Client: The target is a eukaryotic 4a-hydroxytetrahydrobiopterin dehydratase: CGRDTPLLPADVVAARLPFLPDWALSDDGKAISRSFVAKNWGAAMAFINAASEVCEDEGHHPDLHLTNWRDVRVVLSTHAVGGLTLPDLVLAAKLDTVEVE

The starting antibody Fv, numbered sequentially along each chain, is: VH: EVQLVESGGGLIQPGGSLRLSCSASEFTLRDGAVTWVRQAPGKGLEWVSIIFPRGKTSYADSVKGRFSISRDDSRNTLYLQMNSLRAEDTAVYYCARHTFSESDGDGGTLEVIWGQGTMVTVSS VL: QSALTQPPSASGSPGQSVTISCTGTRSDIGSYNAVSWYQQHPGKAPKLIISETSKRASGVPARFSGSKSGNRASLTVSGLQTEDEADYYCSSNKDGEPQFVFGTGTKVTVL

The predicted pose of the binder on its target:
């Protein structure tokens, strides 16, 4: 995803968000995030490693945060264009299929 | 073939319970949102319930507390448990699965696969 | 949960255009929520024809188009053909929530 990828209009975002109920839109509308508490460190790392494969296959990468040994937060945006793009929403949907224990 | 097949419909008395099933062939239910939609005879479509890939659920107000949607990923099957049935629950019940296709290369177009429906009749 | 309002029927001759309205509220169509349109022939399951308010589903002819303004969405079928005779339903969600609603349905007759 690069500088030439268009920003999503608000109505396209609104069309897709009902299908991404675990993802929250940021107050400024420029990112979506999903947070969860894994069962333990191993479960958190298992999710991160599985998610890494999905992200590599898509060629699009989130900010991944592992804190407090099992708190996982995933943030998707396209920094090159300063907001949300379709690759962000596509990746969010694909990450929703990754198992979390 | 790519399809959804509903089953478990039938005749039941008011106050009774019934469980509907919806089996998927040649695609994974968990990869998209899956819904139950019903249609009373001669009437329009009414959304009933949805389950998302991660298991979050939502229900129409008319069925909250009486119906429960669930998905068994190992059997690739969607269920609708219907309790405290009423005459107004009489309808053909469809399952439908929503995904975004990647065919146009920009995040895709919504695709919806529908089953054939199963008839539930609630009558004395 | 109120259904979205559609006219009960609409009709046209082959080659003409028919427009079906779908009226909701500020909390469904009037927000930025997308509108879908479904076609249903007698005895068949519904088929998605428009999603994201104006985007045609795969394989749907260009004569089908959708739009919205305010609390109202519209489906237009131009160049009406015999096979377009069917029931049509709009659908949307409330306030971006995963609660969905269908319209009351419109029977389109080709004269």
């Amino acid at each position: 995803c690069g500088r030439d990828t268009p920003l999503l209009p608000a109505d396209v975002v609104a069309a897709r968000l009902p299908f991404l109920p675990d993802w929250a839109l940021s107050d400024d509308g420029k990112a979506i995030s999903r947070s969860f508490v894994a069962k333990n460190w191993g479960a958190a790392m298992a999710f991160i490693n599985a998610a890494s494969e999905v992200c590599e296959d898509e060629g699009h990468h989130p900010d991944l945060h592992l804190t407090n040994w099992r708190d996982v937060r995933v943030v998707l945006s396209t920094h090159a264009v300063g907001g949300l793009t379709l690759p962000d929403l596509v990746l969010a949907a694909k990450l929703d299929t990754v198992e979390v224990e | 073939e790519v399809q959804l097949v509903e089953s478990g419909g039938g005749l039941i008395q008011p106050g009774g319970s019934l469980r509907l099933s919806c089996s998927a062939s040649e695609f994974t239910l968990r990869d998209g949102a899956v819904t139950w939609v019903r249609q009373a005879p001669g009437k329009g479509l009414e959304w009933v319930s949805i389950i998302f890939p991660r298991g979050k659920t939502s229900y129409a107000d008319s069925v909250k507390g009486r119906f429960s949607i669930s998905r068994d990923d190992s059997r690739n099957t969607l269920y609708l448990q219907m309790n405290s049935l009423r005459a107004e629950d009489t309808a053909v019940y469809y399952c439908a699965r929503h995904t975004f296709s990647e065919s146009d290369g920009d995040g895709g177009t919504l695709e919806v696969i529908w089953g054939q429906g199963t008839m539930v009749t609630v009558s004395s | 949960q109120s259904a979205l309002t559609q006219p009960p029927s609409a009709s046209g001759s082959p080659g003409q255009s028919v427009t079906i309205s779908c009226t909701g509220t500020r909390s469904d169509i009037g927000s930025y929520n997308a509108v879908s349109w479904y076609q249903q022939h007698p005895g068949k399951a519904p088929k998605l024809i428009i999603s994201e308010t104006s985007k045609r589903a795969s394989g749907v002819p260009a004569r089908f188009s959708g739009s919205k303004s305010g609390n109202r969405a519209s489906l237009t079928v131009s160049g009406l053909q015999t096979e377009d005779e069917a029931d049509y339903y709009c659908s949307s969600n409330k306030d971006g929530e995963p609660q969905f609603v269908f319209g009351t349905g419109t029977k389109v007759t080709v004269l």

Consultant: Every structure and change in binding here comes from prediction, not measurement.

Client: What does heavy D106→P do?

Consultant: It brings a predicted gain and becomes the current lead. The aspartate in CDR-H3 has no lasting contact with the target, while proline just grazes target L86. That is little to explain a gain, though proline may also help by stiffening the loop or removing a charge near a nonpolar residue.

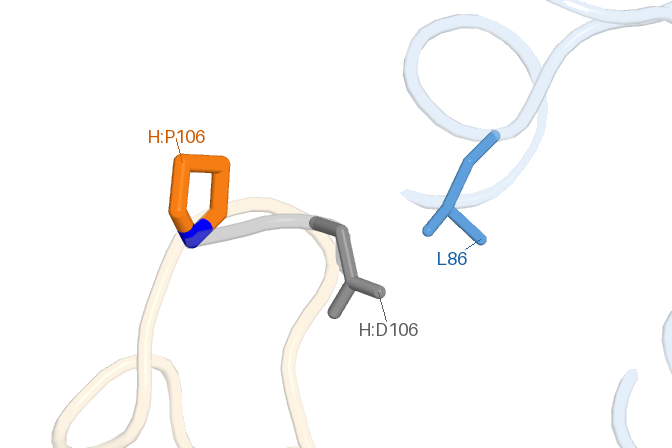
Heavy D106→P beside target L86, with the old side chain gray, the new one orange and the target blue. The close-ups each come from a single predicted structure, whose polar contacts are dashed; the text goes by what most predictions agree on, which may be fewer bonds.

Client: What about heavy R30→F/G108→S?

Consultant: That variant ranks lower, so neither swap stays. Heavy R30 in CDR-H1 lies against target T97 and hydrogen-bonds to its backbone, and phenylalanine does neither. In CDR-H3, serine keeps the glycine's backbone hydrogen bond to target R16 and adds another bond to it. Either swap could be responsible, since an extra hydrogen bond need not repay the cost of replacing glycine.

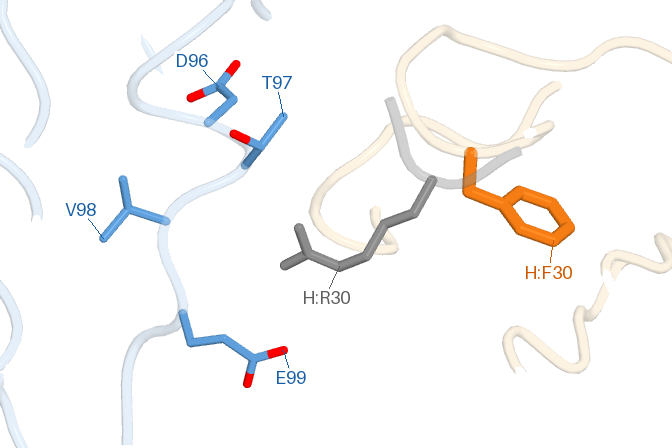
Heavy R30→F with target D96, T97, V98 and E99.

Client: How does light A57→P/N93→M fare?

Consultant: It is predicted to bind more tightly, and both swaps carry forward. Light position 57 in CDR-L2 has no stable target contact either way. In CDR-L3, asparagine touches target P18, whereas the longer, nonpolar methionine also reaches target F19. Heavy F100 gains target L20 and L89, while heavy E102 trades its salt bridge with target K94 for contact with target L86. Better hydrophobic packing is a plausible cause, though neither swap is tested alone.

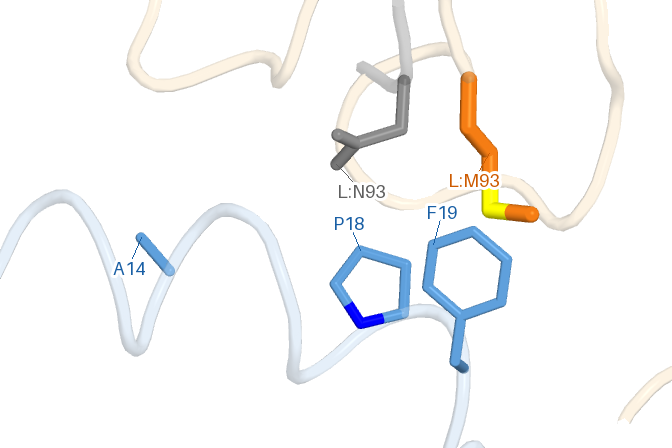
Light N93→M with target A14, P18 and F19.

Client: And heavy F52→I/F100→S?

Consultant: The predicted loss is large, and the current lead stands. Heavy F52 in CDR-H2 rests on target F19 and P21, and heavy F100 in CDR-H3 sits among target R16, F19, L20 and L89. The variant cannot be placed reliably, so its contacts are unknown. Losing both rings probably strips away much of the hydrophobic core.

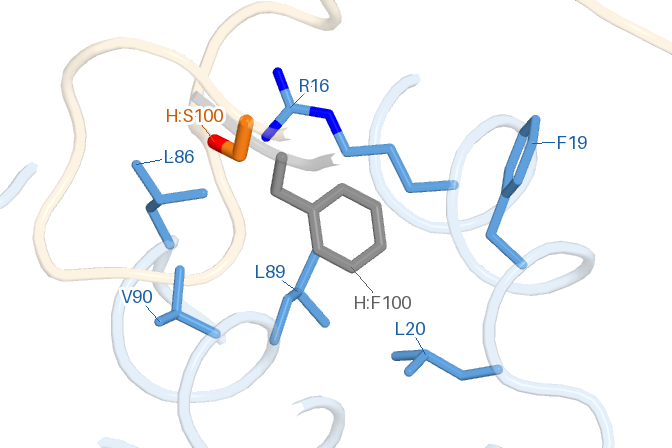
Heavy F100→S laid onto the earlier design's pose, with target R16, F19, L20 and L89.

Client: What happens with heavy G108→V/light Y32→F?

Consultant: It ranks far lower and is dropped. Valine retains the backbone bond to target R16 and meets target L86, but heavy F100 loses target L20 and L89, and heavy E102 loses target L86. In CDR-L1, tyrosine contacts target D11 and A14, while phenylalanine only brushes the latter. The branched valine may displace CDR-H3, although the missing hydroxyl could matter too.

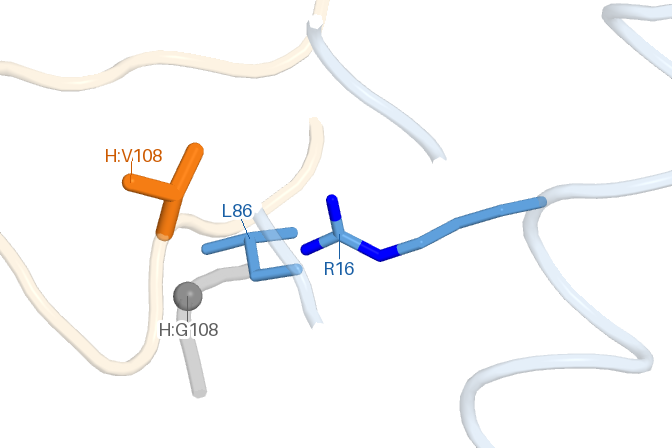
Heavy G108→V with target R16 and L86.

Client: How about heavy F52→G/E102→D?

Consultant: This one is predicted to bind much more weakly, so it is set aside. Glycine gives up the ring's packing against target F19 and P21, only skimming target P21 and D22. In CDR-H3, the shorter aspartate leaves target L86 and scarcely reaches target K94. The binder shifts and forms some new contacts, but heavy F100 loses target L20 and L89. The ring at heavy 52 may therefore help hold the pose.

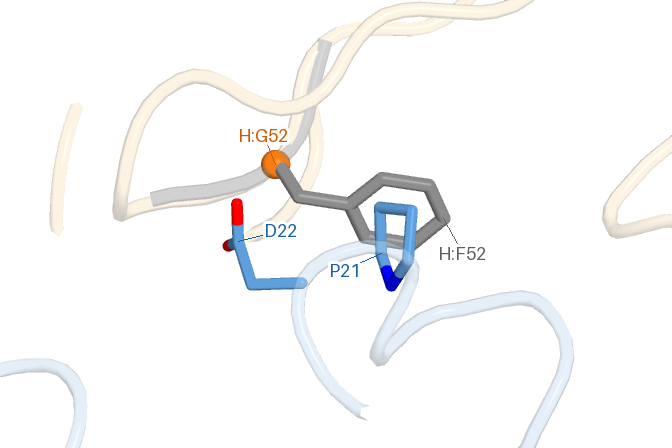
Heavy F52→G with target P21 and D22, the old binder laid onto the new pose.

Client: What comes of light S31→G/Y32→K?

Consultant: A predicted gain makes this the current lead. Neither residue at light 31 engages the target. Lysine keeps the tyrosine's contact with target A14, though not with target D11 in this model, and light E52 settles against target R16. A positive charge near the acidic target D11 may help, as may a more flexible CDR-L1, but the contacts don't settle it.

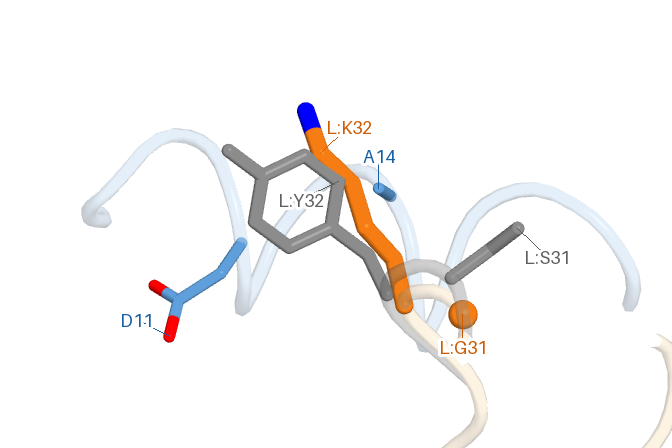
Light S31→G/Y32→K with target D11 and A14.

Client: And heavy D31→W/P106→A?

Consultant: The pair ranks lower and isn't kept. Aspartate in CDR-H1 only grazes target A93 and T97, while tryptophan lies against target K94 and T97. Heavy P106 touches target P6 in the current lead, as does alanine. The contacts offer no clear cause, but losing proline's rigidity or a negative charge near target K94 could outweigh the added packing.

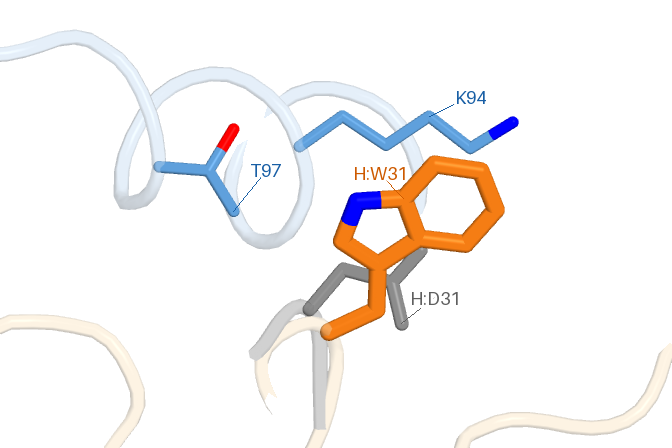
Heavy D31→W with target K94 and T97.

Client: What does heavy D31→G do?

Consultant: Predicted binding is essentially unchanged, so aspartate stays. Both residues make only glancing contact with target A93 and T97, which suggests that this side chain contributes little in the current lead. Losing its charge is thus unlikely to explain the previous result alone.

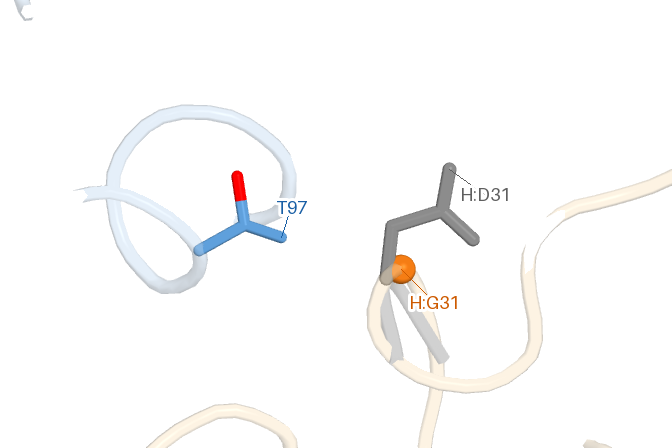
Heavy D31→G beside target T97.

Client: How does light E52→K/F100→G come out?

Consultant: It shows a large predicted loss and is discarded. Light E52 in CDR-L2 forms a salt bridge with target R16, and light F100 in CDR-L3 leans on target F19. No dependable pose emerges for the variant. Lysine would put like charges together and glycine would remove a ring from the hydrophobic patch, so either could be damaging.

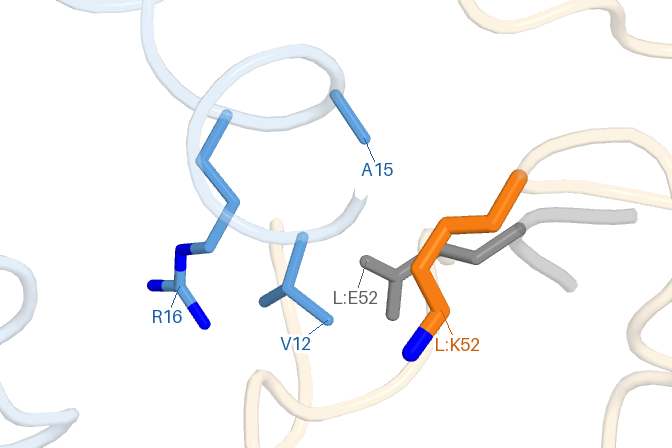
Light E52→K with target V12, A15 and R16.

Client: What about heavy R30→S/E102→A?

Consultant: It ranks higher and takes over as the current lead. Serine surrenders arginine's salt bridge with target E99 and only brushes target T97, while alanine keeps just a trace of glutamate's contact with target L86. Meanwhile, heavy D31 gains a salt bridge with target K94, and heavy D73 no longer sits near the like charge of target E99. Trimming long, charged side chains may let this edge settle better, though the credit belongs to the pair.

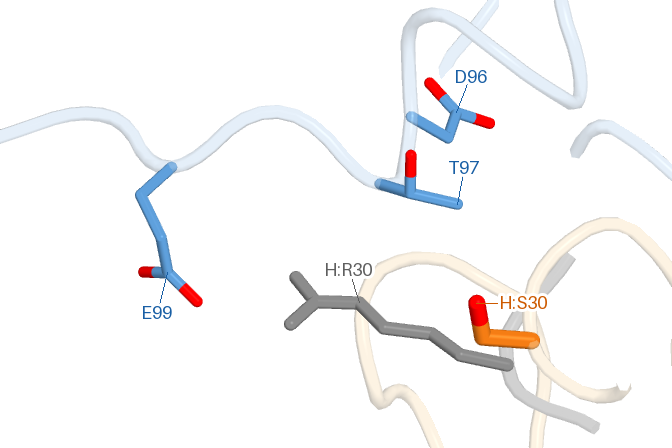
Heavy R30→S with target D96, T97 and E99.

Client: And heavy P53→Y/T109→L?

Consultant: Binding is predicted to be much weaker, and both swaps are dropped. Proline in CDR-H2 lightly touches target A93 and D96, whereas tyrosine presses against both and target L20. Heavy 109 in CDR-H3 hardly meets target R16 either way, and heavy D31 loses its packing with target K94. The added contacts don't account for the loss, which may come from altered loop shape.

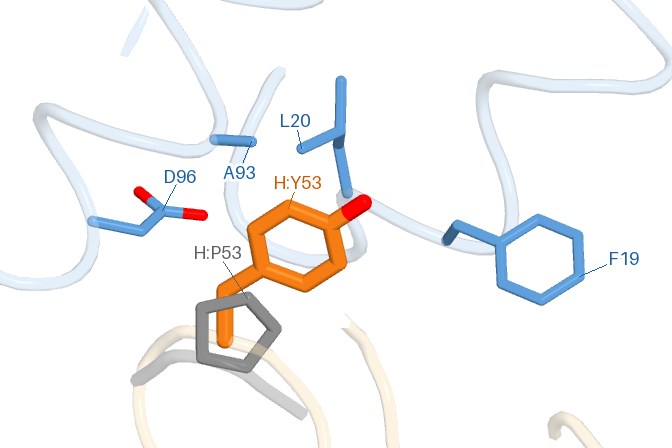
Heavy P53→Y with target F19, L20, A93 and D96.

Client: What happens with heavy G55→S?

Consultant: It ranks about level, so the current lead is retained. Neither residue at this CDR-H2 position holds a contact with the target. Heavy F100 loses target V90 and heavy L110 loses target R16, apparently at little cost.

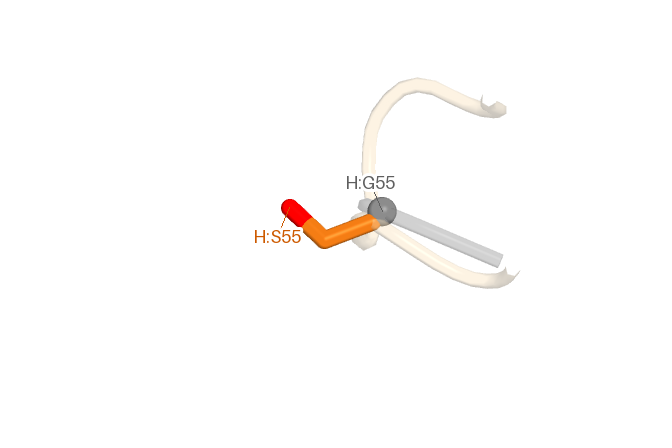
Heavy G55→S, with no target residue close enough to draw.

Client: How does heavy P106→F/G107→Y fare?

Consultant: The result is a predicted loss, and neither swap carries forward. Phenylalanine touches target P6, as proline does. Tyrosine preserves glycine's backbone bond to target R16 and adds contact with target P6, L8 and P9. Proline and glycine may favor a CDR-H3 turn that is worth more than the extra surface.

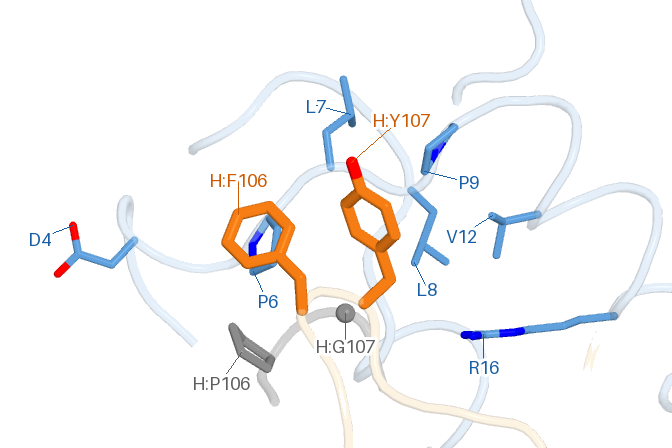
Heavy P106→F/G107→Y with target residues including P6, L8, P9 and R16.

Client: What about heavy K56→L/G107→K?

Consultant: That ranks far lower, leaving the current lead in place. Heavy K56 in CDR-H2 rests against target P21, and the heavy G107 backbone bonds to target R16. The variant's placement is too uncertain to give contacts. A new lysine might repel target R16 or strain the loop, but the leucine may share the blame.

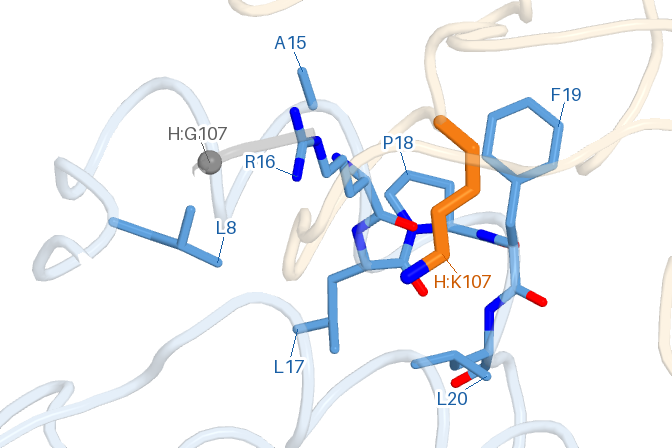
Heavy G107→K laid onto the earlier design's pose, with target residues including L8, A15 and R16.

Client: And heavy G108→A?

Consultant: It is predicted to bind far more weakly, so glycine stays. The backbone bond to target R16 survives, but heavy D31 loses its salt bridge with target K94 and heavy F100 loses target V90. New light-chain contacts with target A15 and R16 don't compensate. Only a methyl group is added, and the serine and valine variants also rank lower, so this position probably needs glycine's small size or backbone freedom.

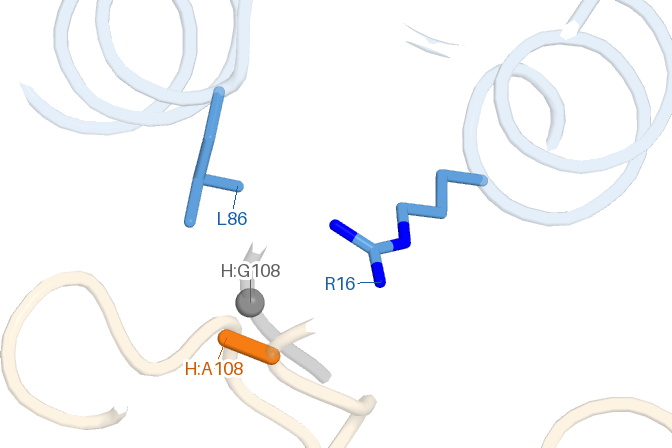
Heavy G108→A with target R16 and L86.

Client: Which design is best overall?

Consultant: The one carrying heavy R30→S/E102→A/D106→P and light S31→G/Y32→K/A57→P/N93→M. It ranks far higher than the start, and its interface is confidently predicted: VH: EVQLVESGGGLIQPGGSLRLSCSASEFTLSDGAVTWVRQAPGKGLEWVSIIFPRGKTSYADSVKGRFSISRDDSRNTLYLQMNSLRAEDTAVYYCARHTFSASDGPGGTLEVIWGQGTMVTVSS VL: QSALTQPPSASGSPGQSVTISCTGTRSDIGGKNAVSWYQQHPGKAPKLIISETSKRPSGVPARFSGSKSGNRASLTVSGLQTEDEADYYCSSMKDGEPQFVFGTGTKVTVL

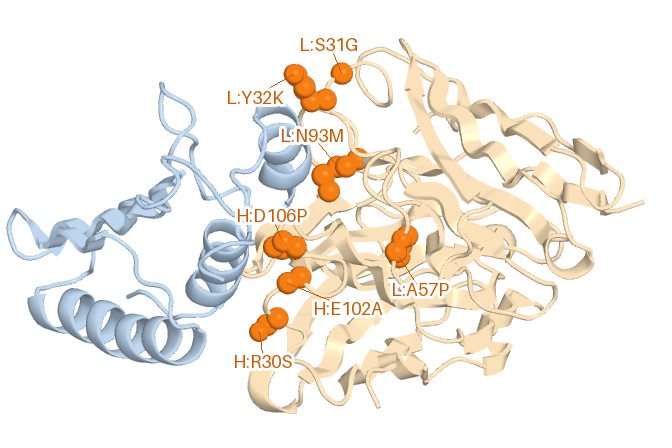
The whole final complex, with the target pale blue, the binder pale orange and side chains that differ from the start as orange spheres.

Client: So what does this target want from a binder?

Consultant: The predictions favor a largely hydrophobic core around target F19, formed by heavy F52, H98, F100 and L110 with light M93 and F100. They favor keeping the aromatic rings, with heavy F100 extending to target L20, L89 and V90, although each ring is only ever removed alongside another swap.

At target R16, they favor an acidic partner at light 52 and backbone hydrogen bonds from glycines at heavy 107 and 108, preceded by proline. The evidence is clearest for heavy G108. Around the rim, the best design keeps heavy P53, pairs heavy R54 with target D22, and sets heavy K56 against target P21 and light K32 against target D11 and A14. Small side chains suit heavy 30 and 102 together, with heavy D31 then bridging to target K94.

The predictions argue against shrinking the core rings, adding positive charge near target R16, or putting bulk into the CDR-H3 glycines. Extra contacts alone are a poor guide, since several variants gain them and still rank lower.